The target is an envelope stress response protein of the Asp23/Gls24 family. Its site consists mainly of two helices and their adjoining loops, where hydrophobic side chains lie among basic ones. The binders are a ranked series of nanobody variants. All structures and changes in binding are computed, not measured.

Target sequence: MGTSVPAPAPAPGTARRGRLRVADRVYARIAGKAAREVLAEAWAGRSVRGAPPRVTVARPGSTVTVRVAVDAPFPADLAGLARAVRERVATRVVGLTGTRVSEVVVEVEKLVAGGAW

Starting nanobody: QVQLVESGGGLVQPGGSLRLSCAASGFTFSDYYMNWVRQPPGKGLEWVSAIDPSGSTSYYADSVEGRFTIIRDNDKKMVYLQMTSLKTEDTAVYYCARVRVRRGGISILDRGPEGQGTQVTVSS

A model of the two together, with the target as the first chain:
Amino acid sequence: MGTSVPAPAPAPGTARRGRLRVADRVYARIAGKAAREVLAEAWAGRSVRGAPPRVTVARPGSTVTVRVAVDAPFPADLAGLARAVRERVATRVVGLTGTRVSEVVVEVEKLVAGGAW
Amino acid sequence: QVQLVESGGGLVQPGGSLRLSCAASGFTFSDYYMNWVRQPPGKGLEWVSAIDPSGSTSYYADSVEGRFTIIRDNDKKMVYLQMTSLKTEDTAVYYCARVRVRRGGISILDRGPEGQGTQVTVSS
Repeated sequence: MGTSVPAPAPAPGTARRGRLRVADRVYARIAGKAAREVLAEAWAGRSVRGAPPRVTVARPGSTVTVRVAVDAPFPADLAGLARAVRERVATRVVGLTGTRVSEVVVEVEKLVAGGAW
Repeated sequence: QVQLVESGGGLVQPGGSLRLSCAASGFTFSDYYMNWVRQPPGKGLEWVSAIDPSGSTSYYADSVEGRFTIIRDNDKKMVYLQMTSLKTEDTAVYYCARVRVRRGGISILDRGPEGQGTQVTVSS
């Protein structure tokens, strides 16, 4: 799947230069789903699951900062998981809203040991 | 030469329906996220909806959720916005925009040269 995106174009005539308005809930929904997609792969084949990711959004200036709190499976490549979540969230938020993402912070809140396998 | 040409606007009564179209040319359409944005009279640009390159994931502003549907056809290089249950507050000029994200997170919402968009007027 491809990745992408953002920012409004200025134009003479009818368009105007200005910030595109996007509600904070939209950013949170996009980031949450992006994180769930990555986590679904990490949890594949395990008999237990963690809680759904929790997302907090801040809008410093014209950019967005996203914090994602996740439960992660154990054992697993946690650094790799965090990188994958950061990348997917940043790509999707930029692509779907045109808003520059200044930072994505991934916090692993709980490690969940699977019984199987 | 990148072109995005909006059409399908018009005058409609509250509760009515319209389908907007955006014809794309001059770029690899299937690589881009596509967005609908709108500008109500006397106000700034407002994000309405977006759809990912494959067409599998779409999102909507709260004000239009459940009433509008964004659709893309990569074979025809078209984006549509199906609007139902229209309200007076949906009155605006509607624009489509393309967006491509490079690794590293920097990208620009690119509508190309500003055209006219397509006017939607919802009035009794």

Numbering is sequential along each chain, without an antibody scheme. Initially, binder Val37, Leu45 and Trp47 gather around target Leu20, while binder Tyr33, Ala50 and Tyr59 surround target Leu96. Binder Asp62 forms salt bridges with target Arg25 and Arg29. Each design is built on, and compared with, the best so far, called the template.

For Ile106Tyr, the computed result is tighter binding. The isoleucine, in the binder's CDR3 loop, lies against target Arg100, whereas the tyrosine meets target Ala90, Val101 and Glu103 in a shifted pose. The gain may owe as much to this repositioning as to the ring itself. Tyr106 is carried forward.

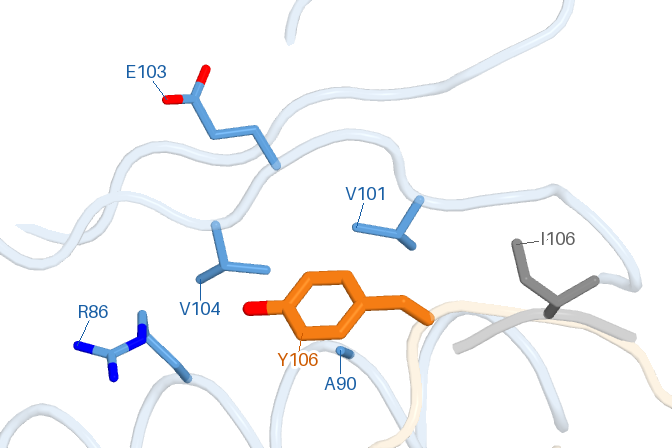
Ile106Tyr near target Ala90, Val101 and Glu103, with the old binder overlaid on the new pose (old side chain gray, new orange, target residues blue). The close-ups each come from a single predicted structure, whose polar contacts are dashed; some don't hold up in repeat predictions, and the text doesn't count them.

Between the template and the Val101Lys design, the better predicted binder is the template, by far. Binder Val101 rests on Thr91 and Val94 of a target helix, and with lysine no reliable pose emerges. A long, charged side chain probably suits this compact, largely nonpolar contact poorly.

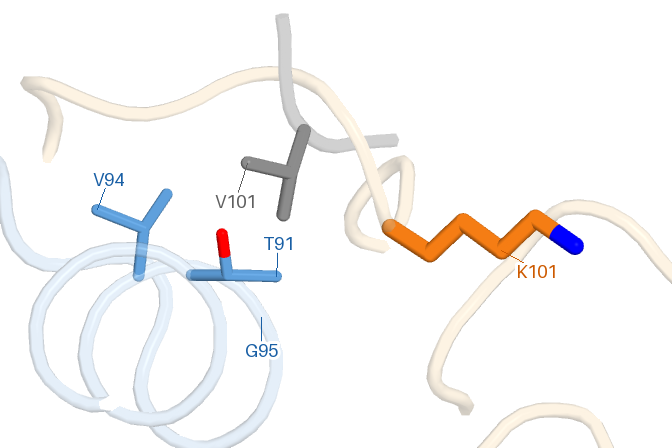
Val101Lys overlaid on the template's pose, with target Thr91, Val94 and Gly95.

Ile108Pro is a predicted improvement. The isoleucine touches target Gly98, while the proline lies against target Val94 and Arg100, although binder Leu45 loses its packing with target Leu20. Proline restricts the backbone and may hold CDR3 in a shape that fits this surface. Pro108 joins the template.

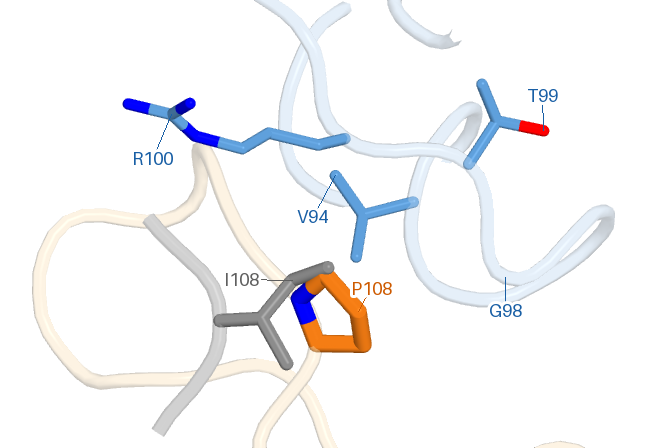
Ile108Pro with target Val94, Gly98, Thr99 and Arg100.

Should Ser107Val be adopted, the target is expected to be held far more weakly. The serine contacts target Arg100, but the valine design cannot be placed with confidence. Losing the hydroxyl beside a charged residue is a plausible cause.

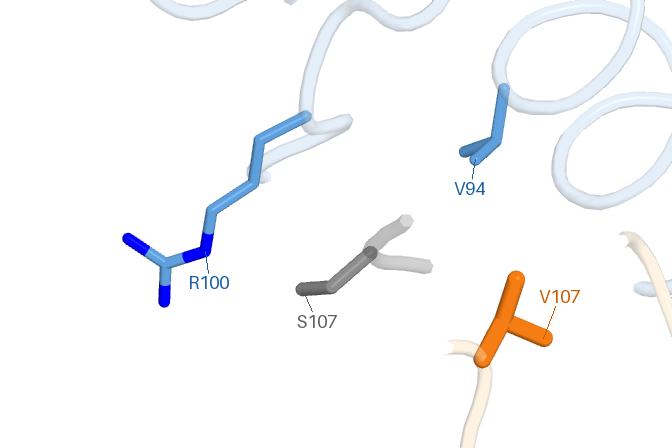
Ser107Val overlaid on the template's pose, with target Val94 and Arg100.

Computation gives much weaker binding for Val99Ile. The valine sits against target Gly95 and Gly98, whereas the isoleucine meets target Phe74 in an altered pose. Binder Gly105 loses its backbone hydrogen bond to target Thr91, and binder Ser107 leaves target Arg100. The two target glycines allow a close approach that apparently leaves no room for another carbon.

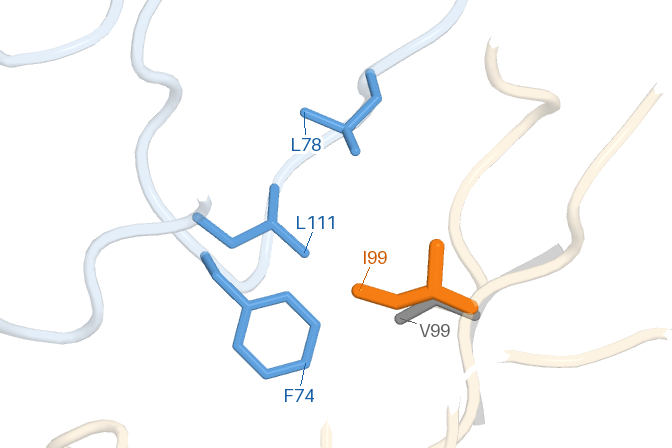
Val99Ile near target Phe74, Leu78 and Leu111, with the old binder overlaid on the new pose.

Of the template and the Pro113Ile design, the template is predicted to bind far better. The proline has no lasting contact with the target, yet its replacement leaves the complex without a dependable pose. The contacts do not explain this, though the proline may shape the base of CDR3.

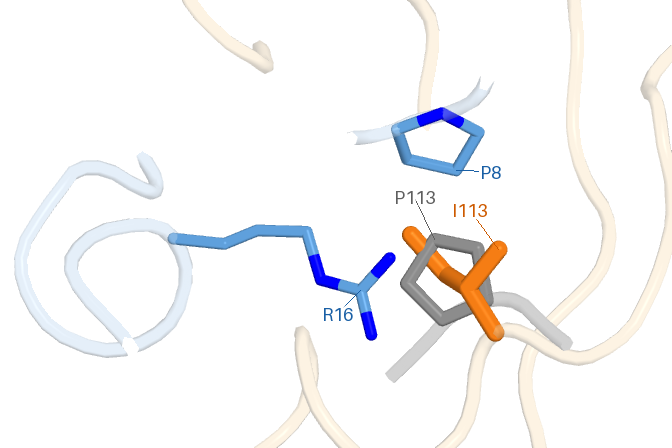
Pro113Ile overlaid on the template's pose, with target Pro8 and Arg16.

Gly105His together with Tyr106Arg is a large predicted impairment. In the template, these two positions make backbone hydrogen bonds to target Thr91 and Val101, respectively, and the tyrosine also contacts target Ala90 and Glu103. The new design has no convincing placement. Added bulk at 105 or a positive charge near target Arg100 could be responsible, but the effects cannot be separated.

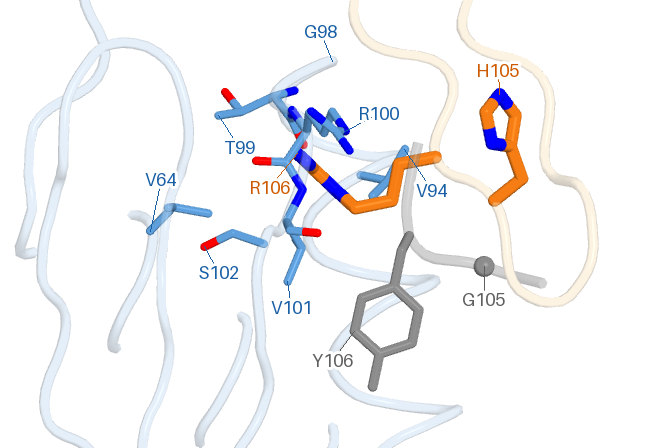
Gly105His and Tyr106Arg overlaid on the template's pose, with target Val94, Arg100 and Val101.

If Val101His is adopted, the modelled hold on the target becomes far weaker. The valine's contacts with target Thr91 and Val94 give way to an uncertain pose. Histidine and lysine are both larger and more polar than valine, which suggests that this spot needs a small hydrophobic group.

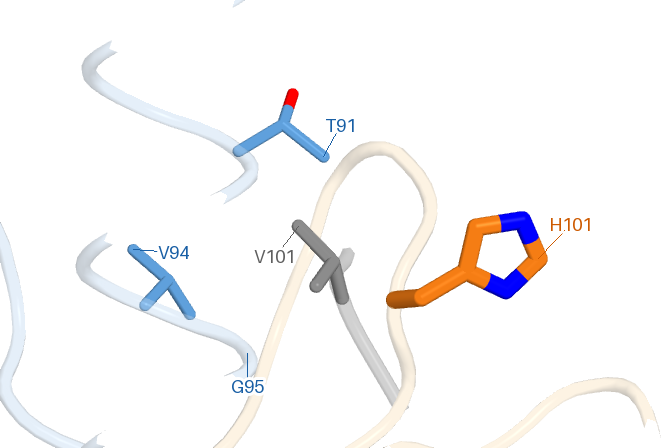
Val101His overlaid on the template's pose, with target Thr91, Val94 and Gly95.

For Pro108Leu, computed binding is much weaker. The proline fits against target Val94 and Arg100, while leucine yields no trustworthy pose. Since both leucine and isoleucine rank below proline, its compact ring and constrained backbone probably matter more than hydrophobicity alone.

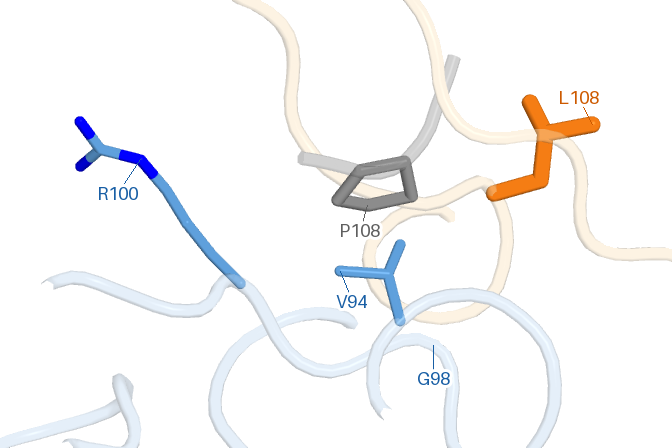
Pro108Leu overlaid on the template's pose, with target Val94, Gly98 and Arg100.

Between the template and a design combining Thr57Ile with Asp110Asn, the better predicted binder is the new design. Binder Thr57 contacts target Lys33, whereas the isoleucine only grazes target Glu37, Arg92 and Leu96. Neither residue at 110 has a steady target partner. Elsewhere, binder Leu45, Asp62 and Pro108 gain packing with target Leu20, Arg25 and Gly98, respectively, and binder Tyr59 loses target Lys33. The benefit may be an indirect settling of the interface and cannot be assigned to either replacement. Both enter the template.

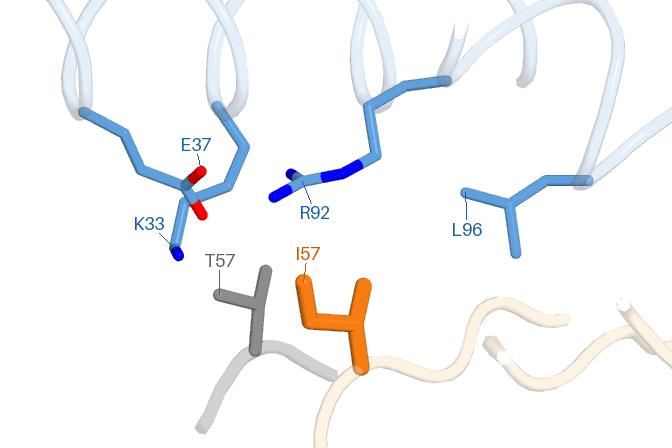
Thr57Ile with target Lys33, Glu37, Arg92 and Leu96.

Tyr106Ile is predicted to make little difference. The restored isoleucine keeps the packing and backbone hydrogen bond with target Val101 but gives up target Ala90, Glu103 and Val104, and binder Pro108 leaves target Gly98. Binder Gly104 takes over from Gly105 in bonding to target Thr91, and binder Arg103 gains a salt bridge with target Glu87. In this template, such adjustments may offset the missing ring. Tyr106 stays.

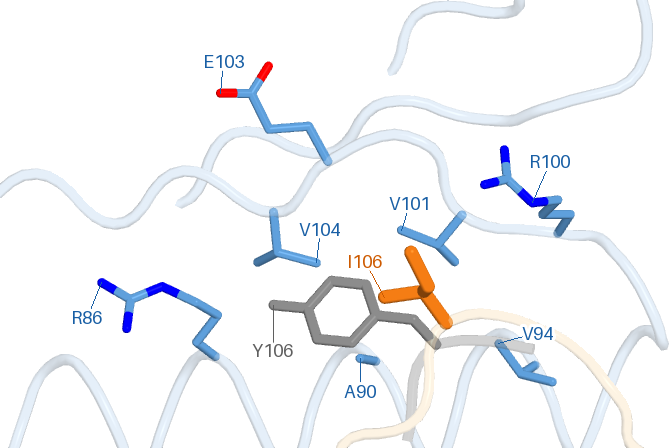
Tyr106Ile with target Ala90, Val101, Glu103 and Val104.

Should Gly105Ser and Ser107Thr be adopted, the target is expected to be held about as tightly. The glycine's bond to target Thr91 and the old serine's packing with target Arg100 give way to glancing contacts. Binder Glu46 loses a salt bridge with target Arg21, and binder Val101 loses target Thr91, which now bonds to the backbone of binder Gly104. That substitute bond and the hydroxyl retained at 107 may explain the tolerance. The template is unchanged.

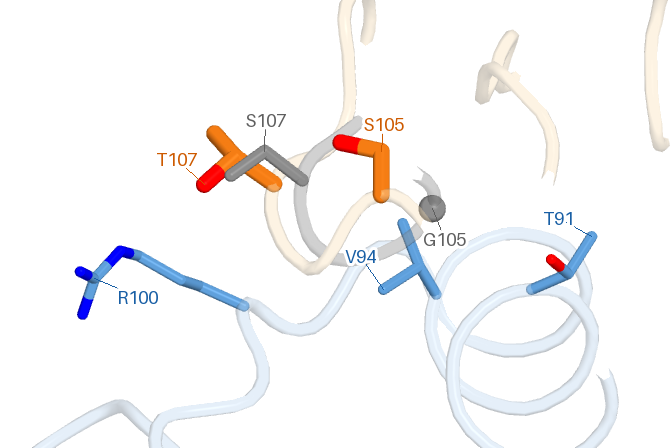
Gly105Ser and Ser107Thr with target Thr91, Val94 and Arg100.

Computation gives weaker binding for Gly105Leu with Tyr106Glu. The pose moves, and the backbone bonds from these positions to target Thr91 and Val101 disappear. The leucine merely brushes target Ala90, Arg100, Val101 and Val104, and the glutamate skims target Val94, which binder Val99 now also contacts. The pair probably unseats this part of the loop, though neither replacement is tested alone.

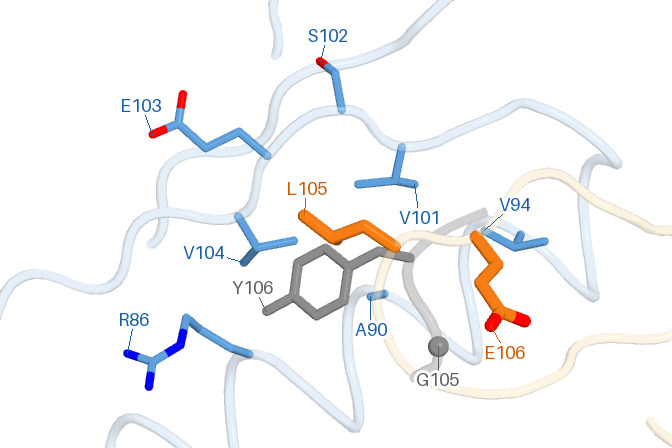
Gly105Leu and Tyr106Glu near target Ala90, Val94, Val101 and Val104, with the old binder overlaid on the new pose.

Of the template and the Tyr33Ala design, the template is much the better predicted binder. The tyrosine covers target Gly95 and Leu96, and with alanine no clear pose is found. A methyl group presumably cannot fill the space that the ring occupies at the end of this helix.

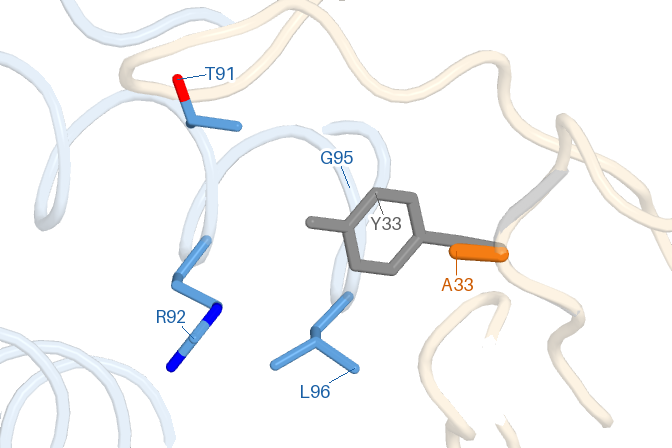
Tyr33Ala overlaid on the template's pose, with target Thr91, Arg92, Gly95 and Leu96.

Ser54Asp is predicted to be roughly neutral. Neither serine nor aspartate touches the target consistently, so the added charge probably faces solvent. The template keeps Ser54.

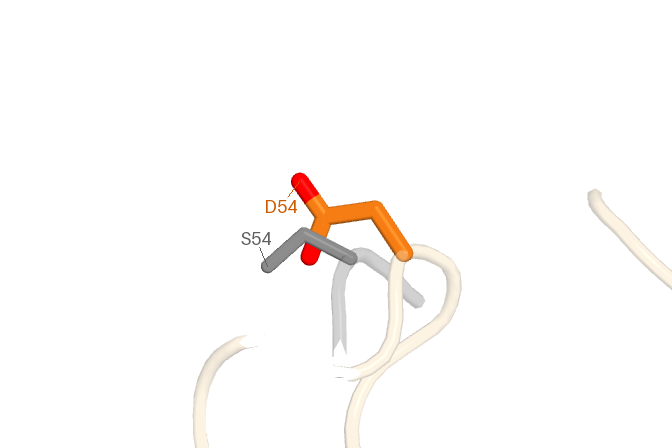
Ser54Asp, with no target residue near enough to be drawn.

The best design overall carries Thr57Ile, Ile106Tyr, Ile108Pro and Asp110Asn. It is predicted to bind far better than the starting nanobody, and its interface is modelled with confidence.

Final nanobody: QVQLVESGGGLVQPGGSLRLSCAASGFTFSDYYMNWVRQPPGKGLEWVSAIDPSGSISYYADSVEGRFTIIRDNDKKMVYLQMTSLKTEDTAVYYCARVRVRRGGYSPLNRGPEGQGTQVTVSS

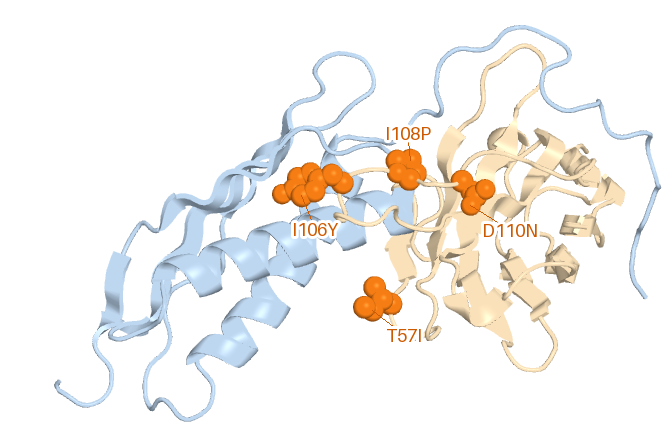
The final complex, with the target pale blue, the binder pale orange and the side chains that differ from the start as orange spheres.

The predictions favor a binder that covers the target's hydrophobic patches and meets its arginines with acidic groups. Binder Val37, Leu45 and Trp47 enclose target Leu20, and binder Tyr33, Ala50 and Tyr59 cover target Leu96. Binder Glu46 pairs with target Arg21, and binder Asp62 with target Arg25 and Arg29. Of these binder positions only Tyr33 is varied, and its large side chain appears important.

In CDR3, the predictions favor close fit and a controlled backbone: valines at 99 and 101, prolines at 108 and 113, and small residues at 105 and 107, the latter with a hydroxyl. Position 106 accepts tyrosine or isoleucine in the final setting, each with a backbone bond to target Val101. Binder Ile57 and Asn110 are favored as a pair, while position 54 tolerates a negative charge. The changes to avoid are extra bulk at 99, large polar groups at 101, valine at 107, aliphatic chains in place of either proline, truncation of Tyr33, and a bulky residue at 105 combined with a charged one at 106.